The binder covers a largely helical surface of a C3H1-type domain-containing protein from Orbiliaceae. Two helical stretches in the second half of the target sequence form this surface, with a small contribution from the C-terminal tail. Their side chains range from small and nonpolar to long and charged. The binder is a nanobody (VHH), with three variable loops termed CDR1, CDR2 and CDR3. All structures and binding effects described here are computational predictions, not measurements.

Target sequence: MMEELPRCRYIWKRYRCGGVFQSHQVHHCSQHPISDPCPNALVDHYQDAGKDCRTCVAIGKANRKIIQMQKDIETLKMAQPPDTPGINRLSAAIAQGVSEISVWRMQGHVDR

Starting nanobody sequence: EVQLVESGGGLVQAGGSLRLSCVASGIRLGFFDNAWYRQPPGNERDWVATIDPGGTDYADSVKGRFTVSRDNAKNTLYLQMNSLEPEDTATYYCWDDLYDIWGQGTLVTVSS

Predicted complex (target, then binder):
């Protein structure tokens, strides 16, 4: 008959978007060094992380940068003569930013 | 995982040139800001150059001598350093705005 091994227990935290991550240990089992990840760890309970996940932060940052680039394009159009090379650069960057947001949304919400 | 790796540092005589590279993995360069910083021996980390879709900007001490660029196909940030002076001696770091991460640095030593 095999004895049940003691298991570490961890607090997990939940971002506003619903994503979760392992935060800190509240019970250390005797089966491995305290510095090593426990292969059989349990979730003790969830706490509110009080912040957005890195993916949500990245999307927010990208959206704000796109908005600023759209404003900058309007300024470049008003130059005399209009700064067409600058407009083209920012337009391409906006397209890249939109593409990046789409990729991040498909990858889901992760802390890294 | 997101990682930045600098290379291209070394020993060079005053008046010489070096090209530093920073290869990114786990992120795609080209949309957010990237920068080079340097830390002279025994001193604080100083800003050198920034690149974003809107253009480039340089510290006064390097204007006209250094050029920052990005190669999206190679996912690599570059710093071309010309007319090197002994005061350019430092460890050079690559930085990414989106994740606020640094590379490990590459040492540049400029001998008189």
């Amino acid at each position: 008959m095999m004895e049940e091994l003691p298991r570490c227990r961890y607090i997990w935290k939940r971002y506003r978007c619903g994503g979760v991550f392992q935060s800190h240990q509240v019970h250390h089992c005797s089966q491995h060094p305290i510095s090593d990840p426990c292969p059989n760890a349990l979730v003790d309970h969830y706490q509110d992380a009080g912040k957005d996940c890195r993916t949500c932060v990245a999307i927010g940052k990208a959206n704000r940068k796109i908005i600023q680039m759209q404003k900058d394009i309007e300024t470049l159009k008003m130059a005399q003569p209009p700064d067409t090379p600058g407009i083209n650069r920012l337009s391409a960057a906006i397209a890249q930013g939109v593409s990046e947001i789409s990729v991040w949304r498909m990858q889901g919400h992760v802390d890294r | 995982e997101v990682q930045l790796v600098e290379s291209g540092g070394g020993l060079v005589q005053a008046g010489g040139s070096l090209r530093l590279s920073c290869v990114a993995s786990g992120i795609r360069l080209g949309f957010f800001d990237n920068a080079w910083y340097r830390q002279p021996p025994g001193n604080e980390r100083d800003w050198v150059a920034t690149i974003d879709p809107g253009g480039t900007d340089y510290a006064d001490s390097v204007k006209g001598r250094f050029t920052v660029s990005r190669d999206n196909a190679k996912n690599t940030l570059y710093l071309q350093m010309n007319s090197l002076e002994p005061e350019d001696t430092a460890t050079y770091y690559c930085w990414d705005d989106l994740y606020d991460i640094w590379g490990q640095g590459t040492l540049v030593t400029v001998s008189s």

Residues are numbered sequentially along each chain, without an antibody numbering scheme. Each step introduces one or two mutations into the reference, meaning the best design so far, and compares the variant with it. The first reference is the starting nanobody, which cannot be placed on the target with confidence.

Step 1 changes binder Arg28 to Ser in CDR1. Bearing this substitution, the binder is predicted to bind the target with about the same strength. A long, positively charged side chain gives way to a short, neutral one, but neither version has a reliable position on the target, so no contacts can be assigned. The reference keeps Arg28.

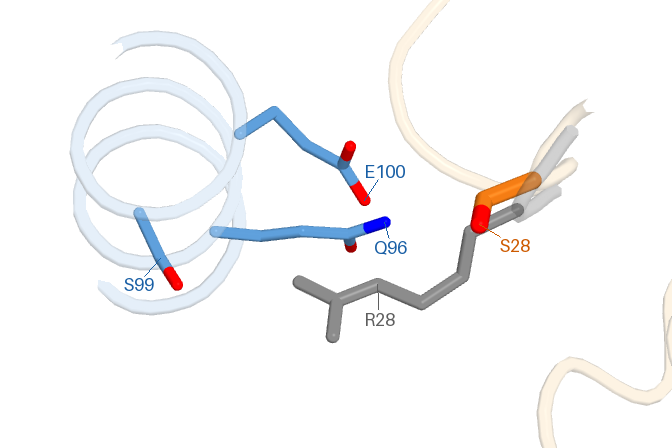
Binder Arg28 to Ser near target Gln96, Ser99 and Glu100, with the old side chain in gray, the new one in orange and target residues in blue. These views use one predicted model apiece and draw its polar contacts as dashes; a bond that most other predictions lack is treated as absent in the text.

Step 2 changes Phe31 to Arg, also in CDR1. With Arg31 in place, the binder roughly matches the reference in predicted binding. Arginine can form salt bridges that an aromatic ring cannot, but the complex remains too uncertain to identify a partner for either. The mutation is not retained.

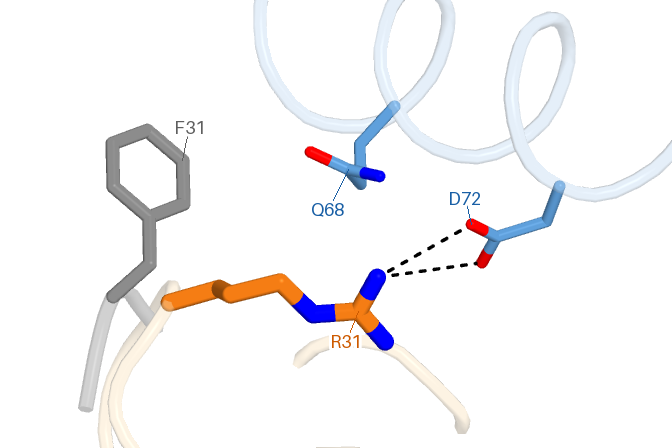
Binder Phe31 to Arg beside target Gln68 and Asp72, with the old binder superimposed on the new pose.

Step 3 combines Phe31 to Ala with Asn34 to Met, both in CDR1. On a first computational look, the pair seems to hurt binding. One mutation removes a ring, and the other exchanges a polar amide for a flexible, nonpolar chain. The binding mode is unresolved before and after, and the loss cannot be attributed to either mutation alone. Both are discarded.

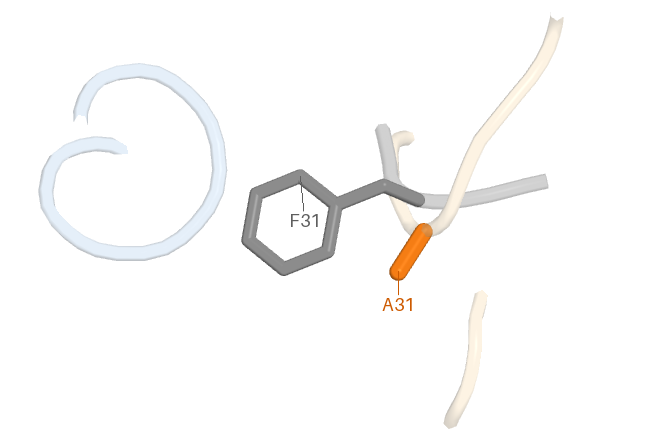
Binder Phe31 to Ala, with the old binder superimposed on the new pose and no target residue near enough to be drawn.

Step 4 changes Phe31 to Tyr. Bearing this substitution, the binder is predicted to bind less strongly. Tyrosine preserves the ring and adds only a hydroxyl group, but without a dependable model of the complex the cost has no structural explanation. The reference is unchanged.

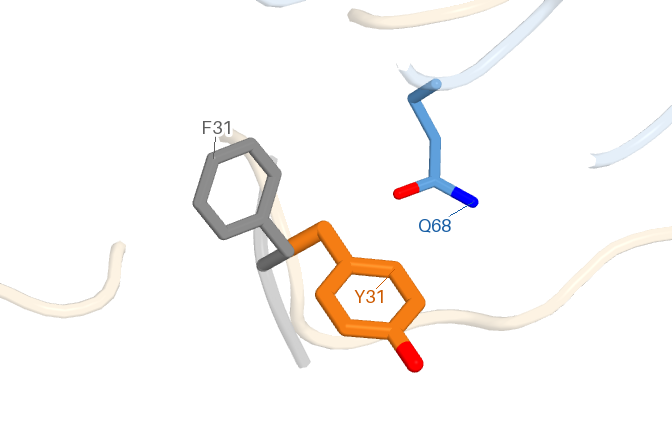
Binder Phe31 to Tyr beside target Gln68, with the old binder superimposed on the new pose.

Step 5 combines Arg28 to Asp in CDR1 with Leu98 to Phe in CDR3. With both in place, the binder underperforms the reference in the prediction. The variant reverses a charge in one loop and enlarges a hydrophobic side chain in another. Its placement is still uncertain and either mutation could be responsible, so the result says little about each position. Neither is kept.

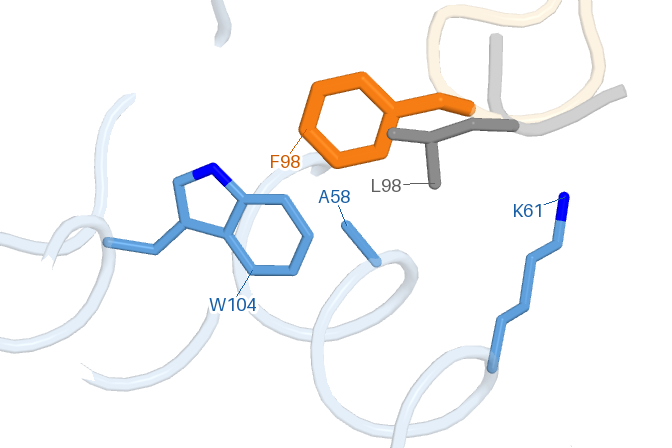
Binder Leu98 to Phe with target Ala58, Lys61 and Trp104.

Step 6 changes Phe31 to Glu. The mutation appears to hurt predicted binding. Glutamate fares worse here than arginine, which might suggest a charge effect, but neutral tyrosine is also unfavorable, and no trustworthy contacts are available to settle the matter. Phe31 stays in the reference.

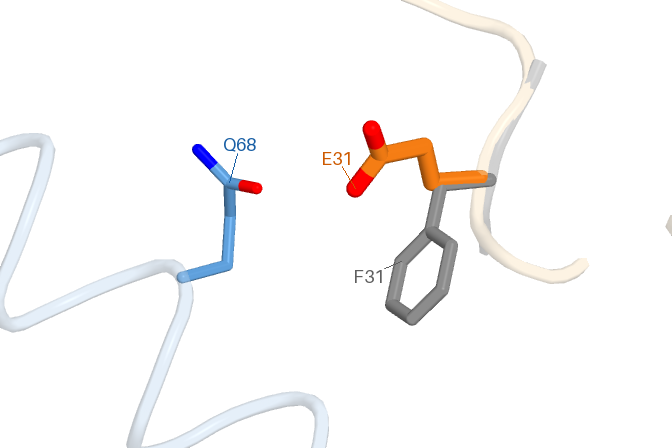
Binder Phe31 to Glu beside target Gln68, with the old binder superimposed on the new pose.

Step 7 combines Arg28 to Glu with Phe32 to Tyr, both in CDR1. Bearing these substitutions, the binder is expected to bind less strongly. As in step 5, an acidic residue at position 28 arrives with a second mutation, so its own effect is unknown. The model again offers no settled interface, and the pair is dropped.

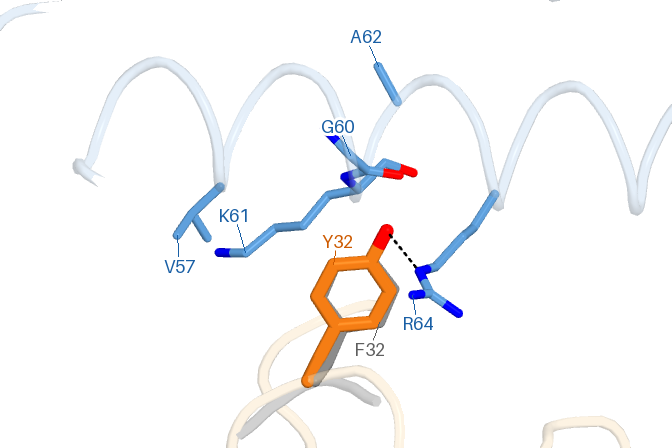
Binder Phe32 to Tyr with target Val57, Gly60, Lys61, Ala62 and Arg64, the old binder superimposed on the new pose.

Step 8 combines Asp33 to Pro in CDR1 with Asp52 to Asn in CDR2. With these in place, the binder is computed to be about level with the reference. Both mutations remove a negative charge, and proline also restricts the backbone. Because neither design docks convincingly, the tie does not establish that the aspartates are dispensable in a well-formed complex. Both aspartates remain.

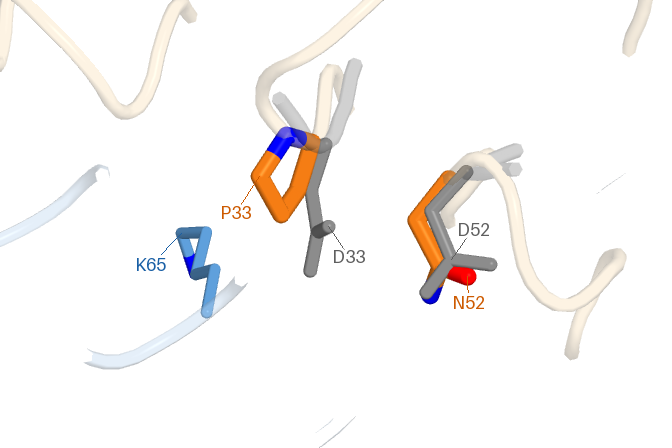
Binder Asp33 to Pro and Asp52 to Asn, shown with target Lys65.

Step 9 changes Gly54 to Asp in CDR2. The mutation appears neutral for predicted binding. It adds a charged side chain at a position that had none and may reduce the flexibility of the loop, but the orientation on the target stays undetermined. The starting nanobody remains the reference.

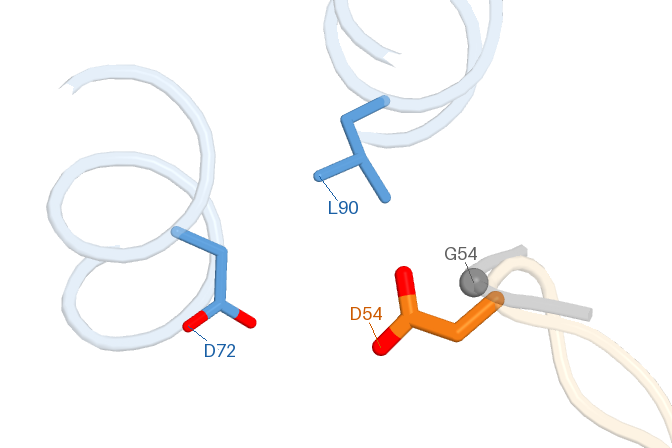
Binder Gly54 to Asp with target Asp72 and Leu90.

Step 10 combines Phe31 to Ala in CDR1 with Tyr99 to Trp in CDR3. Bearing these substitutions, the binder is predicted to bind far more strongly. Where the reference has no defined interface, the variant adopts an interpretable one. Binder Ala31 rests against target Gln96. Binder Trp99 lies against target Thr55, Ala58 and Trp104, and forms a backbone hydrogen bond with target Arg54.

The broad indole of tryptophan plausibly covers this patch of small side chains and a neighboring aromatic ring better than tyrosine can, while alanine may let CDR1 approach the other helix more closely. Neither mutation is tested alone, however, and Ala31 also occurs in the unfavorable pair of step 3, so the gain belongs to the combination. Both mutations are carried forward in the new reference.

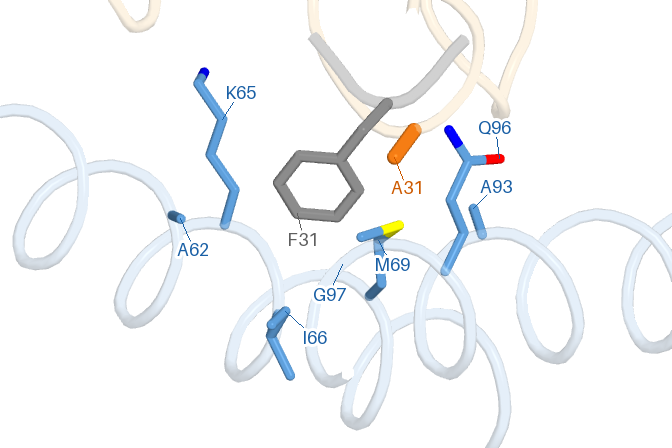
Binder Phe31 to Ala with target Ala62, Lys65, Ile66, Met69, Ala93, Gln96 and Gly97.

Step 11 changes Leu98 to Ile in CDR3. With Ile98 in place, the binder outperforms the reference in predicted binding. Both isomers touch target Ala58, Lys61, Ala62 and Trp104, a largely nonpolar site if the hydrocarbon stem of the lysine is included. The new contact arises elsewhere, as binder Phe32 now reaches target Met69. Isoleucine branches closer to the backbone than leucine, and this difference in shape may seat the loops slightly better against the helices. The variant becomes the reference.

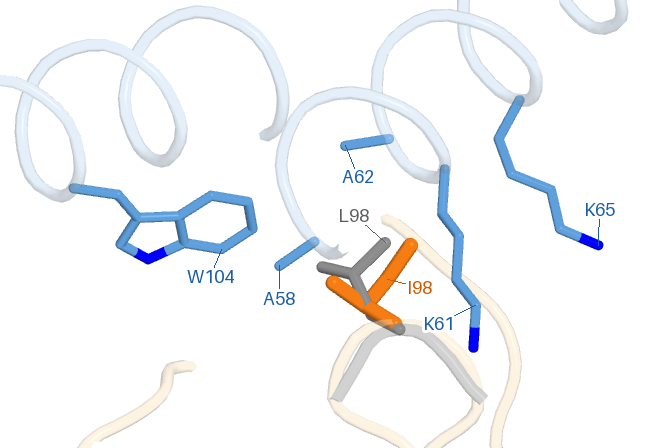
Binder Leu98 to Ile with target Ala58, Lys61, Ala62, Lys65 and Trp104.

Step 12 changes Phe32 to Tyr in CDR1, this time alone. The mutation appears to hurt predicted binding severely. In the reference, Phe32 spans both helices, contacting target Ala62, Lys65, Ile66 and Met69 on one and Gly97 on the other. With tyrosine, the binder can no longer be positioned reliably. A likely reason is that this mostly nonpolar pocket offers neither room nor a hydrogen-bonding partner for the added hydroxyl. Phe32 is retained.

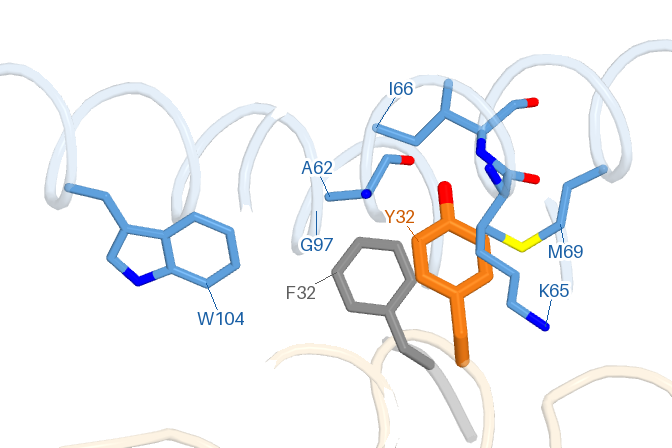
Binder Phe32 to Tyr with target Ala62, Lys65, Ile66, Met69, Gly97 and Trp104, the variant superimposed on the earlier design's pose.

Step 13 changes Arg28 to Pro in CDR1. Bearing this substitution, the binder is predicted to bind less strongly. Proline maintains the contact that arginine makes with target Glu100, but the adjacent binder Leu29 loses its backbone hydrogen bond to target Gln96. The rigid ring may bend the loop away from the geometry that this bond requires. Loss of positive charge near Glu100 could contribute, although serine is neutral in the poorly defined complex of step 1. The reference keeps Arg28.

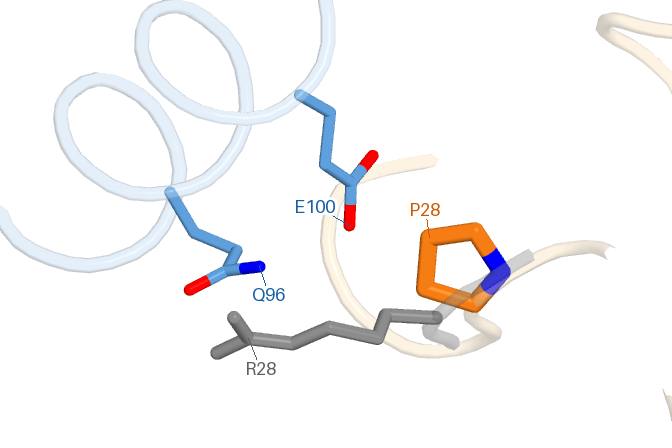
Binder Arg28 to Pro with target Gln96 and Glu100.

Step 14 changes Phe32 to Leu. With Leu32 in place, the binder falls far below the reference in the prediction. Leucine still meets target Ala62 and Lys65 but does not reach Ile66, Met69 or Gly97, and the backbone hydrogen bond between binder Leu29 and target Gln96 is again lost. Hydrophobicity alone is apparently insufficient. Taken with step 12, this suggests a pocket that needs the length and flat shape of a phenyl ring without a polar tip. The mutation is rejected.

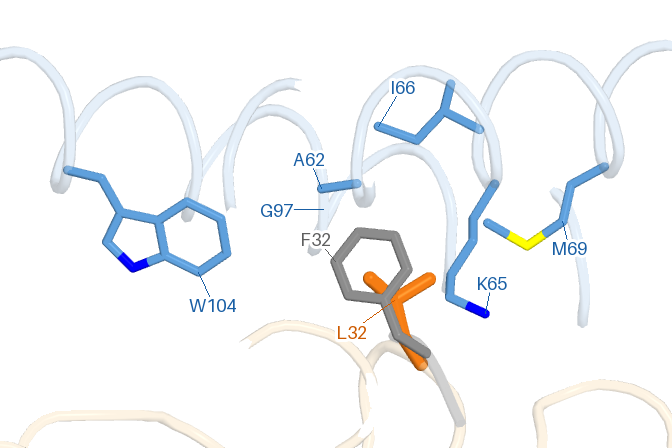
Binder Phe32 to Leu with target Ala62, Lys65, Ile66, Met69, Gly97 and Trp104.

Step 15 changes Ile98 to Trp in CDR3. The mutation appears strongly detrimental to predicted binding. Tryptophan keeps the contacts with target Ala58, Ala62 and Trp104, exchanges Lys61 for Glu100, and adds a hydrogen bond to the backbone of Ala58. Elsewhere, however, binder Phe32 loses target Ile66, and binder Pro53 in CDR2 loses target Met69. The bulky ring probably props the binder away from the surface, so that a new local bond comes at the expense of packing by the other loops. Ile98 is retained.

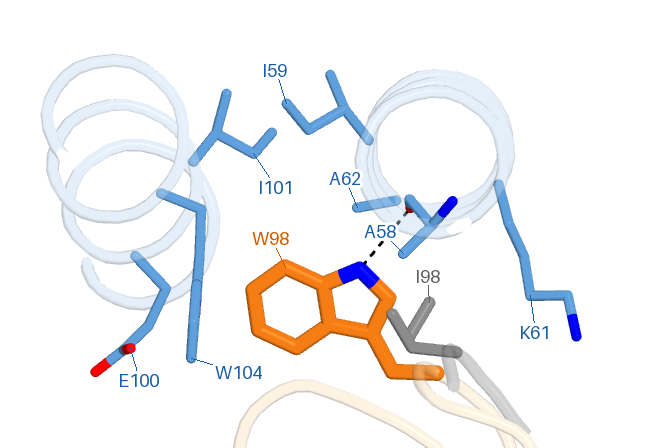
Binder Ile98 to Trp with target Ala58, Ile59, Lys61, Ala62, Glu100, Ile101 and Trp104.

Step 16 changes Ile98 to Asp. Bearing this substitution, the binder is predicted to bind far less strongly. The packing of isoleucine against target Ala58, Lys61, Ala62 and Trp104 gives way to a complex with no reliable arrangement. Although target Lys61 is nearby, a short carboxylate would be costly to shield from water and would replace little of the nonpolar surface, which may explain the loss. The reference is unchanged.

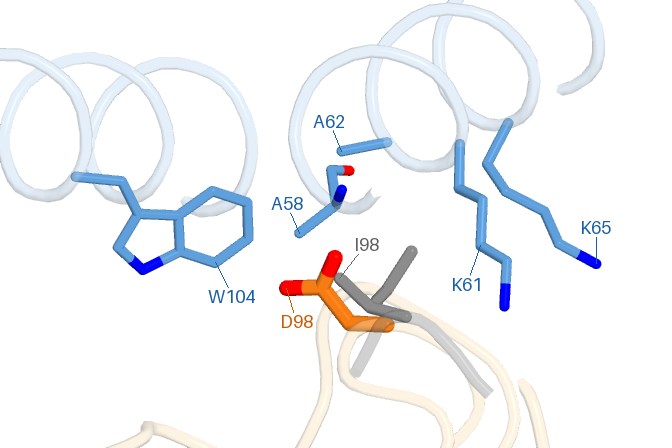
Binder Ile98 to Asp with target Ala58, Lys61, Ala62, Lys65 and Trp104, the variant superimposed on the earlier design's pose.

The best design overall is that of step 11, which carries Phe31 to Ala, Leu98 to Ile and Tyr99 to Trp. Its predicted binding is far better than that of the starting nanobody, although confidence in the modelled interface is only moderate.

Final nanobody sequence: EVQLVESGGGLVQAGGSLRLSCVASGIRLGAFDNAWYRQPPGNERDWVATIDPGGTDYADSVKGRFTVSRDNAKNTLYLQMNSLEPEDTATYYCWDDIWDIWGQGTLVTVSS

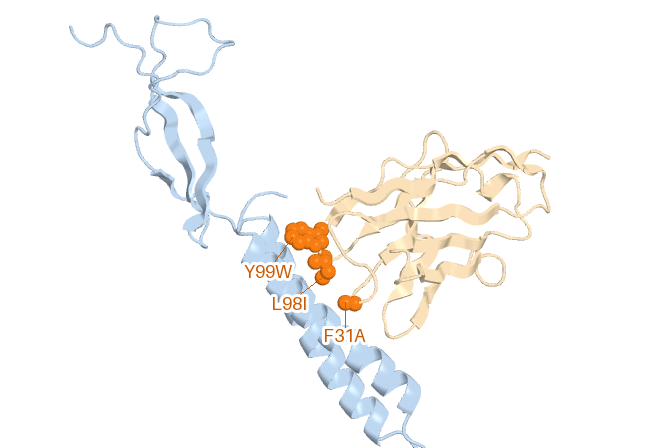
The whole final complex, with the target in pale blue, the binder in pale orange and the side chains that differ from the start as orange spheres.

The predictions favor a binder that fits nonpolar side chains of closely matched size against the target's two helices. At binder position 32 they favor phenylalanine, bridging target Ala62, Lys65, Ile66, Met69 and Gly97. At position 98 they favor a medium-sized aliphatic residue, isoleucine more than leucine, between target Ala58, Lys61, Ala62 and Trp104. Tryptophan at position 99, which in the final model covers target Arg54, Thr55, Ala58, Trp104 and Arg112, is favored together with a small alanine at position 31 against target Gln96.

Polar contacts surround this core in the model. Binder Asp33 forms a salt bridge with target Lys65, and binder Asp97 pairs with both Lys61 and Lys65, suggesting that acidic side chains suit these positions, although neither is varied once the interface is defined. Backbone hydrogen bonds link binder Leu29 to target Gln96, Pro53 to Arg89, Asp97 to Lys61 and Trp99 to Arg54, and binder Pro53 also rests on target Met69 and Ala93. The predictions argue against proline at binder position 28, against an added hydroxyl or a smaller aliphatic side chain at position 32, and against either a bulky indole or a negative charge at position 98.